Target, 30S ribosomal protein S14 from Bifidobacterium callimiconis (possibly one domain of it): MTWEKSNEEYQNTVSTFPFTLRNGDSFPNNMSDDGGKSTLYAEGWGQDQAYFYWECSTERYILDNHQTDSAGTQEALNDLRKMTETNWYKTYIEDPDNNFVNDVITPAGLGDVSMLQEFYQSDCIWYRKINNIN

Starting binder, a nanobody: QVQLQESGGGLVQSGGSLRLSCAASRNSAGSNITGWYRQAPGNQRELVASILFRNMMKYVDSVKGRFTISRDIAENTVYLQMNSLNPEDTAVYYCKGYSLRDGRVDEYWGKGTQVTVSS

Folding the sequences together gives this model.
Amino acid sequence: MTWEKSNEEYQNTVSTFPFTLRNGDSFPNNMSDDGGKSTLYAEGWGQDQAYFYWECSTERYILDNHQTDSAGTQEALNDLRKMTETNWYKTYIEDPDNNFVNDVITPAGLGDVSMLQEFYQSDCIWYRKINNIN
Amino acid sequence: QVQLQESGGGLVQSGGSLRLSCAASRNSAGSNITGWYRQAPGNQRELVASILFRNMMKYVDSVKGRFTISRDIAENTVYLQMNSLNPEDTAVYYCKGYSLRDGRVDEYWGKGTQVTVSS
């Protein structure tokens, strides 16, 4: 798909997004152009950009607040678990060992956010760039 | 600055296999390599494979079942195993990575490695 078609996929996904952003965040109007606007992308790439942006917003909230907002943290973790049950995740993400639930979500629910922090550092670059976060 | 170095390209017969490697010459938080792209002459660059957290990965449809992306965390290296190659896979293959410093994201491309598949 062209970047433009992937961006339409992104915008459509955002317009019906099933989860709430946190931290006062909003979705960017357009998906990332860091891969280049002349690059061809896989089907589902625009959906990935929307879901990962939302995921990163939610992970930031947990990392910042898990010690002071237990109820909000549990709500956020529940939404992350629901994300792994979406048709998007099942279709476009190869996670055969269910590593995200087993290594990130479940430990975070028990107070160990170390893997969630690692994910946020490795896979939330666009989110952090858009929001001017180190 | 981060420099990415691809290796493992070359000439191969149709049906053959190659394994590409991508390593960072300077490590800024370890595993900053995110995936592989390719570009044939006269064509747009296309995404081939992305590696996500903890070996979660995504492939373009044309390579599913034939290509496998992987990471060696200890060596800070990302690989692309390419099996059942056909002439349409002929391209320069690039790896992509990033560096994050003081709220800046700088994205880096490797120099590319040529893959040529003969009929």

Every structure and outcome below is computed by a prediction model; none has been tested in the laboratory. Residues are numbered sequentially along each chain.

The target site mixes greasy and charged surface. Its helices offer W45, F52, M115, F119 and I125, alongside acidic D48, E55, D103 and D123 and basic R128 and K129. Its loops add D34, L40, E43 and E94. In the starting pose, the binder's framework residues R45 and L47 pair backbone to backbone with target L40, and CDR2 residue M57 does the same with target E94. Binder F53, also in CDR2, sits among target V104, M115, E118 and F119. Binder K58 forms a salt bridge with target D48. In CDR3, binder Y98 and V105 rest against target I125, while binder E107 lies close to target D34, which has the same charge.

## Trial 1: F53W and Y98P

I only have budget for variants that improve binding. Does the starting design with F53W in CDR2 and Y98P in CDR3 qualify?

Result: It doesn't; predicted binding drops sharply, and the starting design remains the current lead. F53 packs against target V104, M115, E118 and F119, and Y98 packs on target I125 and hydrogen-bonds to the backbone of S122. With both substitutions, the model finds no placement it trusts. One possible reason is that proline lacks the aromatic ring tyrosine lays on I125.

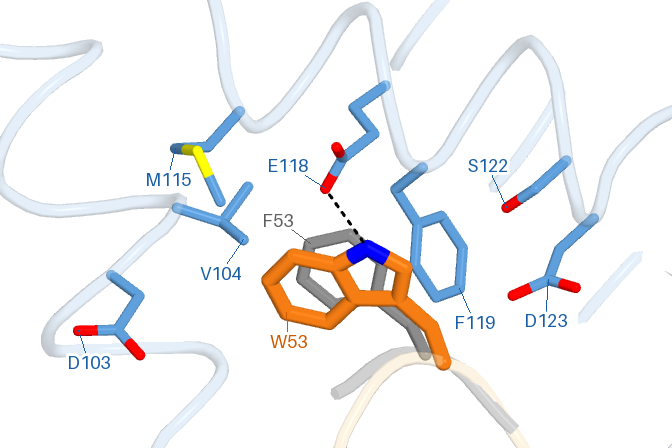
Close-up of F53W near target residues V104, M115, E118 and F119, with the old side chain in gray, the new one in orange and the target in blue. Only one of the repeated predictions is pictured each time, with dashes for its possible hydrogen bonds; only those that persist from model to model count as bonds in the text.

## Trial 2: L100R and D102N

Which direction does binding move with L100R and D102N, both in CDR3?

Result: Downward, and by a large predicted margin; the current lead is unchanged. L100 only grazes target I125 and R128, and D102 has no lasting contact. The variant's pose is too uncertain to read. Arginine at 100 probably brings positive charge towards target R128, which is also positive.

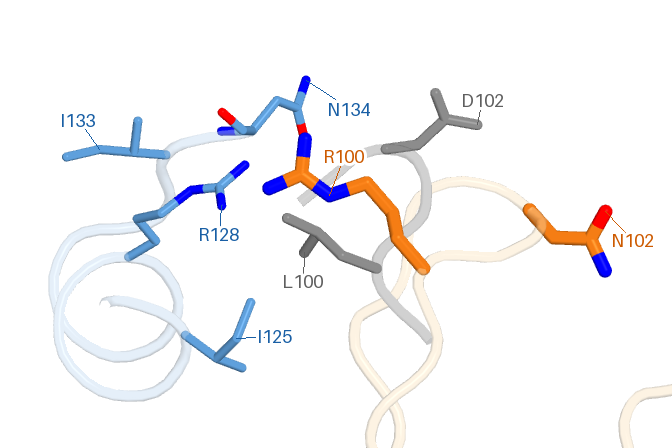
Close-up of L100R and D102N, laid onto the earlier design's pose, with target residues I125, R128, I133 and N134.

## Trial 3: R54D and E107L

Can the variant carrying R54D in CDR2 and E107L in CDR3 out-bind the current lead?

Result: No, it falls far short in the prediction, and neither substitution is kept. R54 packs on target M115, while E107 packs on target D34 despite the matching charge. No reliable pose emerges for the variant. E107L removes an unfavorable charge pairing, so R54D may be the costlier change: it puts an acid near target E118 and D123.

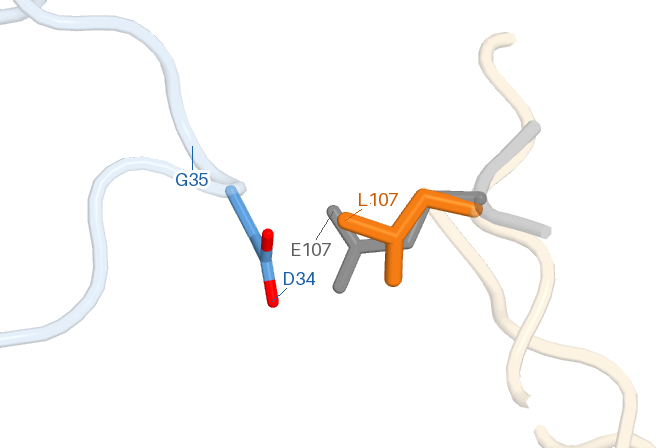
Close-up of E107L, laid onto the earlier design's pose, with target residues D34 and G35.

## Trial 4: L52H, K96Y, Y98N and D102F

Is this set, one substitution in CDR2 and three in CDR3, a neutral change as far as binding goes?

Result: No, it's detrimental in the prediction, and the current lead stands. L52 packs on target F52, K96 lightly touches target D34 and G35, Y98 covers target I125, and D102 is unengaged. The model loses confidence in where the variant sits. Replacing Y98 with small, polar asparagine may forfeit cover over I125, but four changes at once leave the blame unassigned.

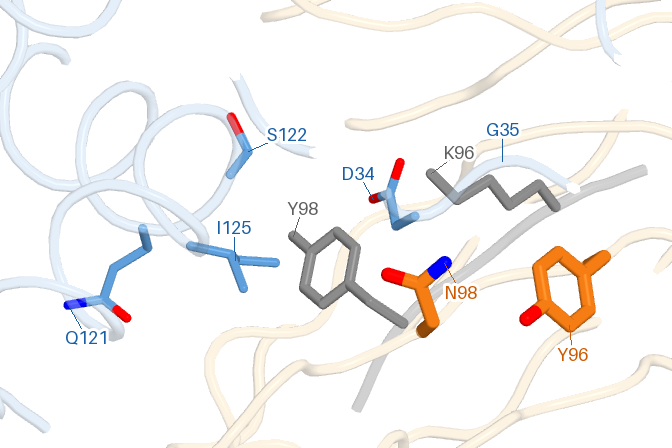
Close-up of Y98N and K96Y with target residues D34, G35, S122 and I125.

## Trial 5: Y59L and V105I

Describe the binding consequence of the variant with Y59L in CDR2 and V105I in CDR3.

Result: Improvement, as predicted; both substitutions carry forward in the new current lead. L59 touches target E94 more lightly than Y59 did. I105 keeps the packing on target I125 and K129. Elsewhere, binder L52 gains packing on target I93 as M56 loses it, and the K96 side chain hydrogen-bonds to the backbone of target D34. Isoleucine's extra bulk against I125 may help, though the pair was not separated.

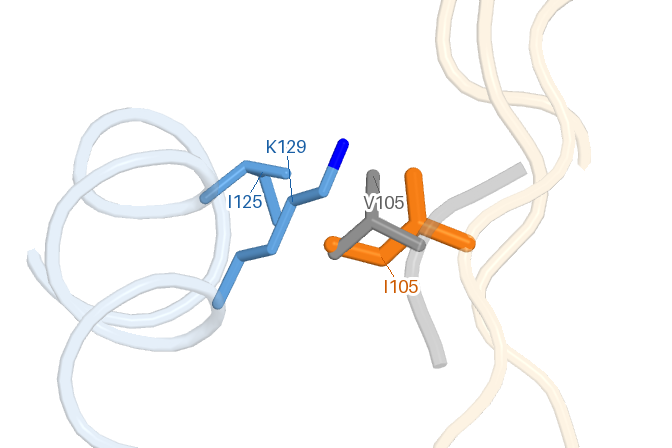
Close-up of V105I with target residues I125 and K129.

## Trial 6: L52E, Y98N, G103S and I105R

I only have budget for variants that improve binding. Does this one, with L52E in CDR2 and the rest in CDR3, qualify?

Result: It doesn't; predicted binding falls steeply, and the current lead holds. L52 packs on target F52, I93 and D123, Y98 on I125, and I105 on I125 and K129; G103 merely brushes N134. The variant gives no dependable pose. Like charges are a likely problem: E52 would face target D123, and R105 would face target K129.

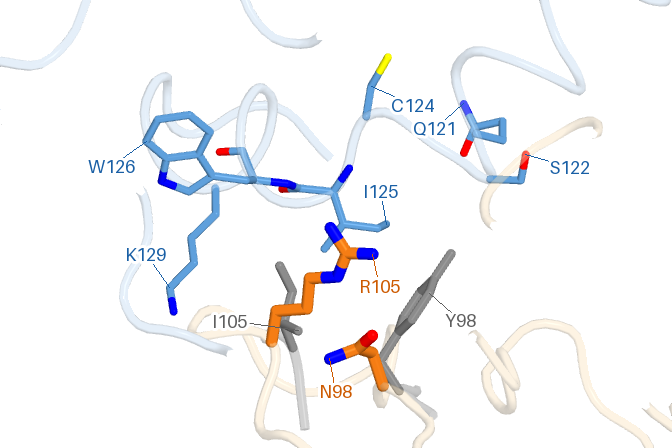
Close-up of I105R and Y98N, laid onto the earlier design's pose, with target residues S122, I125, W126 and K129.

## Trial 7: L52E, M56L, M57Y and E107H

Which direction does binding move with three CDR2 substitutions, L52E, M56L and M57Y, plus E107H in CDR3?

Result: Downward, with a large predicted loss; nothing is carried forward. In the current lead, M56 packs on target D95, F100 and F119, M57 pairs by backbone with E94, and E107 sits against D34. The variant's placement is unresolved. E52 again puts an acid near target D123, which may contribute, but the four changes cannot be separated.

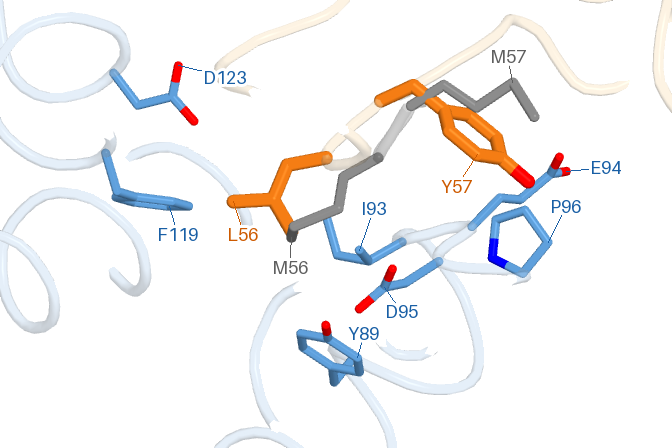
Close-up of M56L and M57Y, laid onto the earlier design's pose, with target residues Y89, I93, E94, D95 and F119.

## Trial 8: S50D, F53L, L100V and I105L

Can the variant with S50D and F53L in CDR2 and L100V and I105L in CDR3 out-bind the current lead?

Result: No, it falls far short by prediction, and the current lead stays. S50 just reaches target W45; F53 fills its site among V104, M115, E118 and F119; L100 packs on R128; I105 packs on I125 and K129. No trustworthy pose replaces these contacts. Leucine at 53 lacks phenylalanine's ring, which may weaken that packing.

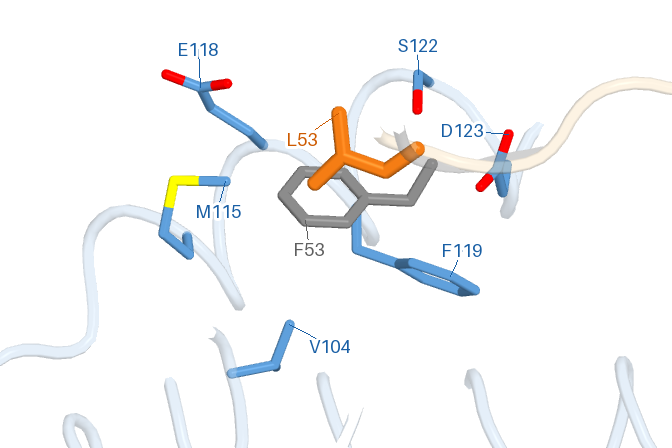
Close-up of F53L with target residues V104, M115, E118, F119 and D123.

## Trial 9: L52N and G103L

Is L52N in CDR2 with G103L in CDR3 a neutral change as far as binding goes?

Result: No, it's strongly detrimental in the prediction; both substitutions are dropped. L52 packs on target F52, I93 and D123, and G103 has only a glancing contact with N134. The model cannot settle the variant's pose. Asparagine is shorter and polar, so it probably covers F52 and I93 less well.

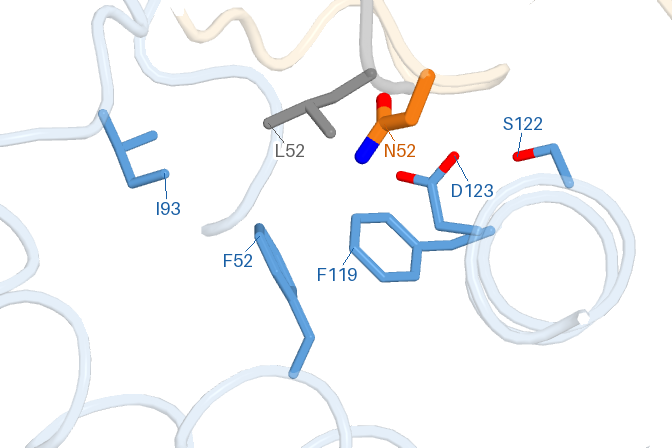
Close-up of L52N, laid onto the earlier design's pose, with target residues F52, I93, F119 and D123.

## Trial 10: N55G, M56I, M57A and Y98P

Describe the binding consequence of this variant, with three CDR2 changes and Y98P in CDR3.

Result: Decline, and a large one by prediction; the current lead is kept. N55 lightly touches target E94, P96, D97 and N99, M56 packs on D95, F100 and F119, M57 pairs with E94, and Y98 packs on I125. The variant's pose is not defined. Three of the four replacements are markedly smaller, so lost packing is a fair guess.

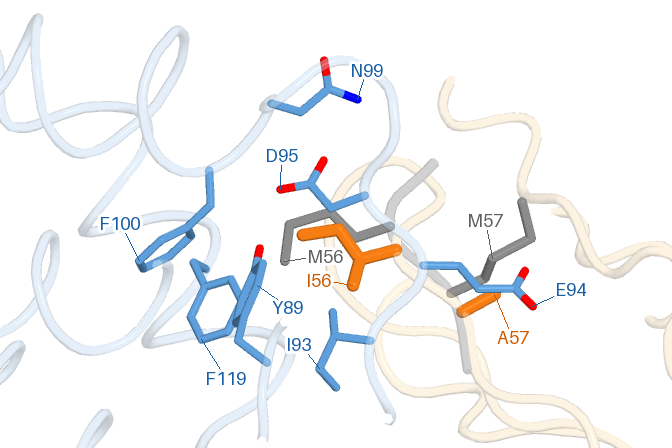
Close-up of M56I and M57A with target residues I93, E94, D95, F100 and F119.

## Trial 11: F53W and L100F

I only have budget for variants that improve binding. Does F53W in CDR2 with L100F in CDR3 qualify?

Result: It doesn't; predicted binding is flat, so the current lead stays as it was. W53 retains F53's target contacts, including its backbone hydrogen bond to D123, adds packing on N99 and D103, and hydrogen-bonds to E118 through its side chain. F100 trades packing on target R128 for N134. The contacts don't explain why the additions bring no gain.

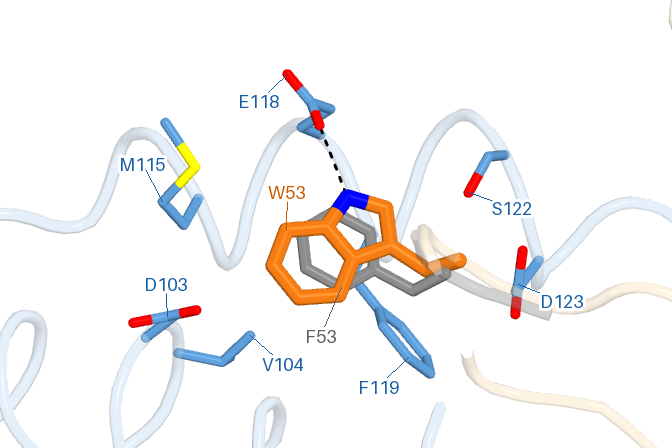
Close-up of F53W with target residues D103, V104, M115, E118 and F119.

## Trial 12: L52R and N55L

Which direction does binding move with L52R and N55L, both in CDR2?

Result: Upward, by a large predicted margin; both substitutions enter the new current lead. R52 still packs on target F52, gives up I93, and gains a salt bridge with E55 and a side-chain hydrogen bond to the backbone of D123. L55 now packs on target N99, F100 and F119, where N55 had only loose contacts. Positive charge among these acids probably helps, but the two changes were not tested apart.

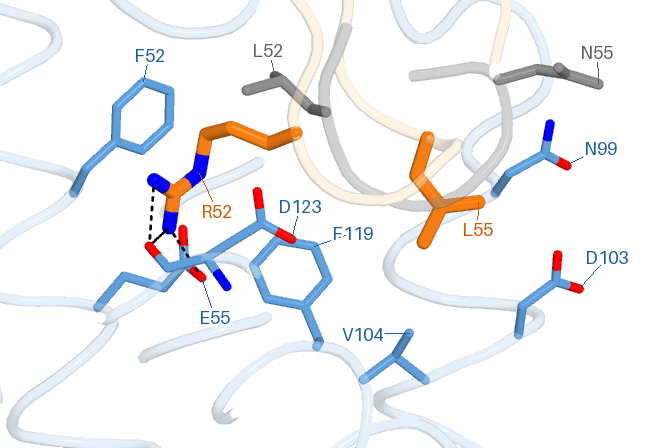
Close-up of L52R and N55L with target residues F52, E55, F119 and D123.

## Trial 13: F53S and R54L

Can the variant with F53S and R54L, neighbors in CDR2, out-bind the current lead?

Result: No, it falls far short in the prediction, and the current lead remains. S53 hydrogen-bonds to target S122 and D123 and still packs on F119, but loses M115 and E118. L54 has no steady contact, where R54 lightly touched target D103 and M115. Serine is probably too small to replace phenylalanine's packing.

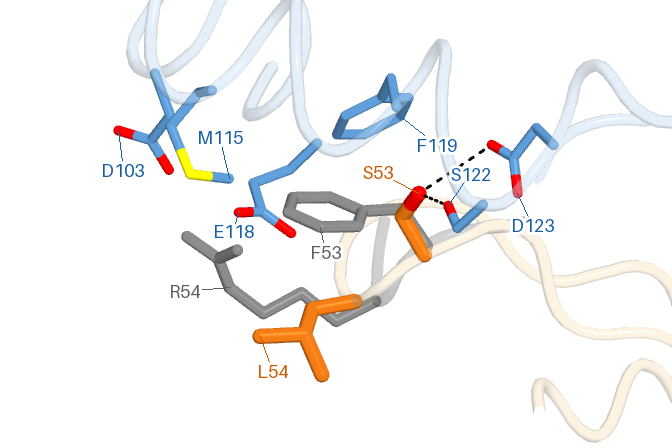
Close-up of F53S and R54L with target residues D103, M115, E118, F119 and D123.

## Trial 14: K58R, Y98M, G103L and E107N

Is this set, K58R in CDR2 and the others in CDR3, a neutral change as far as binding goes?

Result: No, it's beneficial in the prediction; all four substitutions join the new current lead. R58 keeps the salt bridge with target D48, and M98 keeps Y98's packing on D34 and I125. L103 packs on target N132, I133 and N134, where G103 only skimmed K129. N107 hydrogen-bonds to target D34. Removing E107's negative charge beside D34 is a likely help, though no single change is isolated.

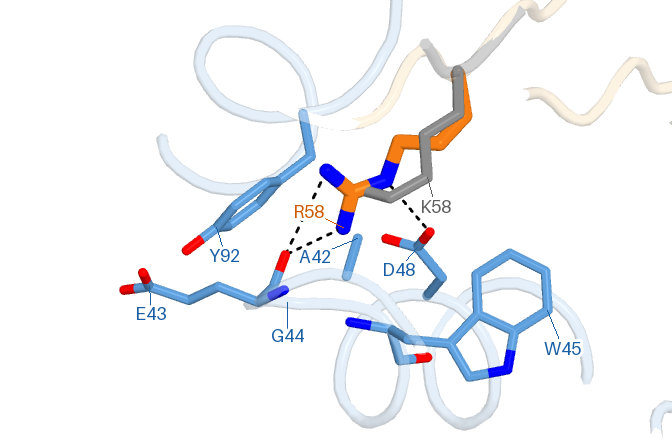
Close-up of K58R with target residues E43, W45, D48 and Y92.

## Trial 15: F53Y and L103D

Describe the binding consequence of F53Y in CDR2 with L103D in CDR3.

Result: None; the prediction is a tie, and the current lead is retained. Y53 gains a side-chain hydrogen bond to target E118 and keeps F119, but loses M115. D103 gives up L103's contacts with target N132, I133 and N134 for a faint touch on K129. The contacts alone don't explain why these losses cost nothing overall.

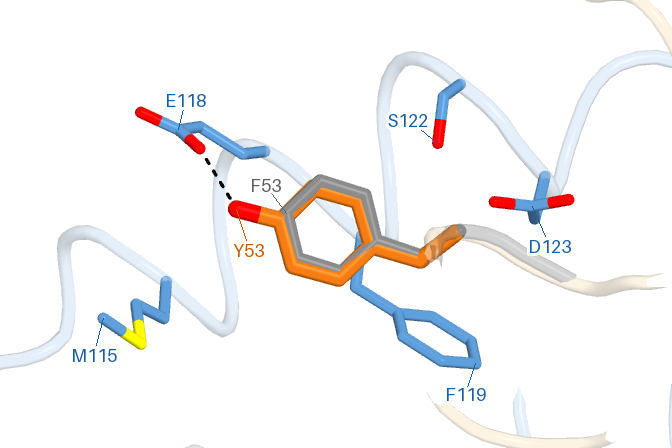
Close-up of F53Y with target residues M115, E118, F119 and D123.

## The overall best

The best design is the lead from trial 14, predicted to bind far better than the start. It carries L52R, N55L, K58R, Y59L, Y98M, G103L, V105I and E107N.

Final binder: QVQLQESGGGLVQSGGSLRLSCAASRNSAGSNITGWYRQAPGNQRELVASIRFRLMMRLVDSVKGRFTISRDIAENTVYLQMNSLNPEDTAVYYCKGMSLRDLRIDNYWGKGTQVTVSS

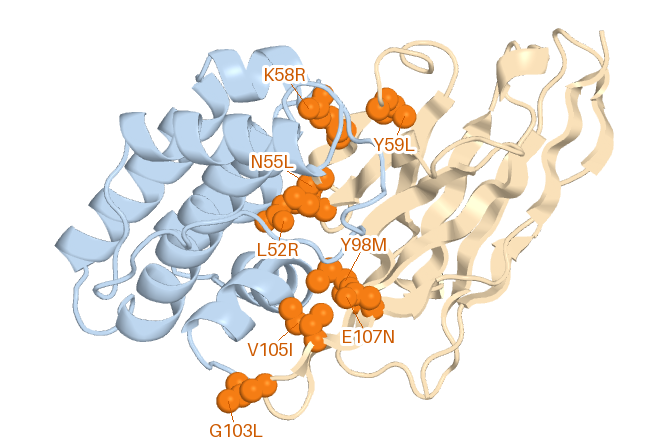
The whole final complex, with the target in pale blue, the binder in pale orange and the side chains that differ from the start as orange spheres.

## What this target wants from a binder

The predictions favor a CDR2 that combines positive charge with greasy bulk. Position 52 does best with arginine, which reaches target E55 and D123; glutamate, asparagine and histidine appear only in losing sets. Position 58 suits a positive residue facing target D48. Position 53 wants an aromatic: tryptophan and tyrosine appear in ties, leucine and serine in losses. Leucine at 55 packs well on target F100 and F119. Arginine at 54 is worth keeping, since aspartate and leucine there both came with losses.

In CDR3, position 105 favors isoleucine against target I125, and 98 accepts methionine, while asparagine and proline there accompany losses. Position 107 favors neutral, polar asparagine beside target D34. Leucine at 103 adds contacts but looks optional, given the tie with aspartate.

Avoid acids near target D123 and D34, and extra positive charge near target R128 and K129. Most edits were tested in groups, so these single-position lessons remain tentative.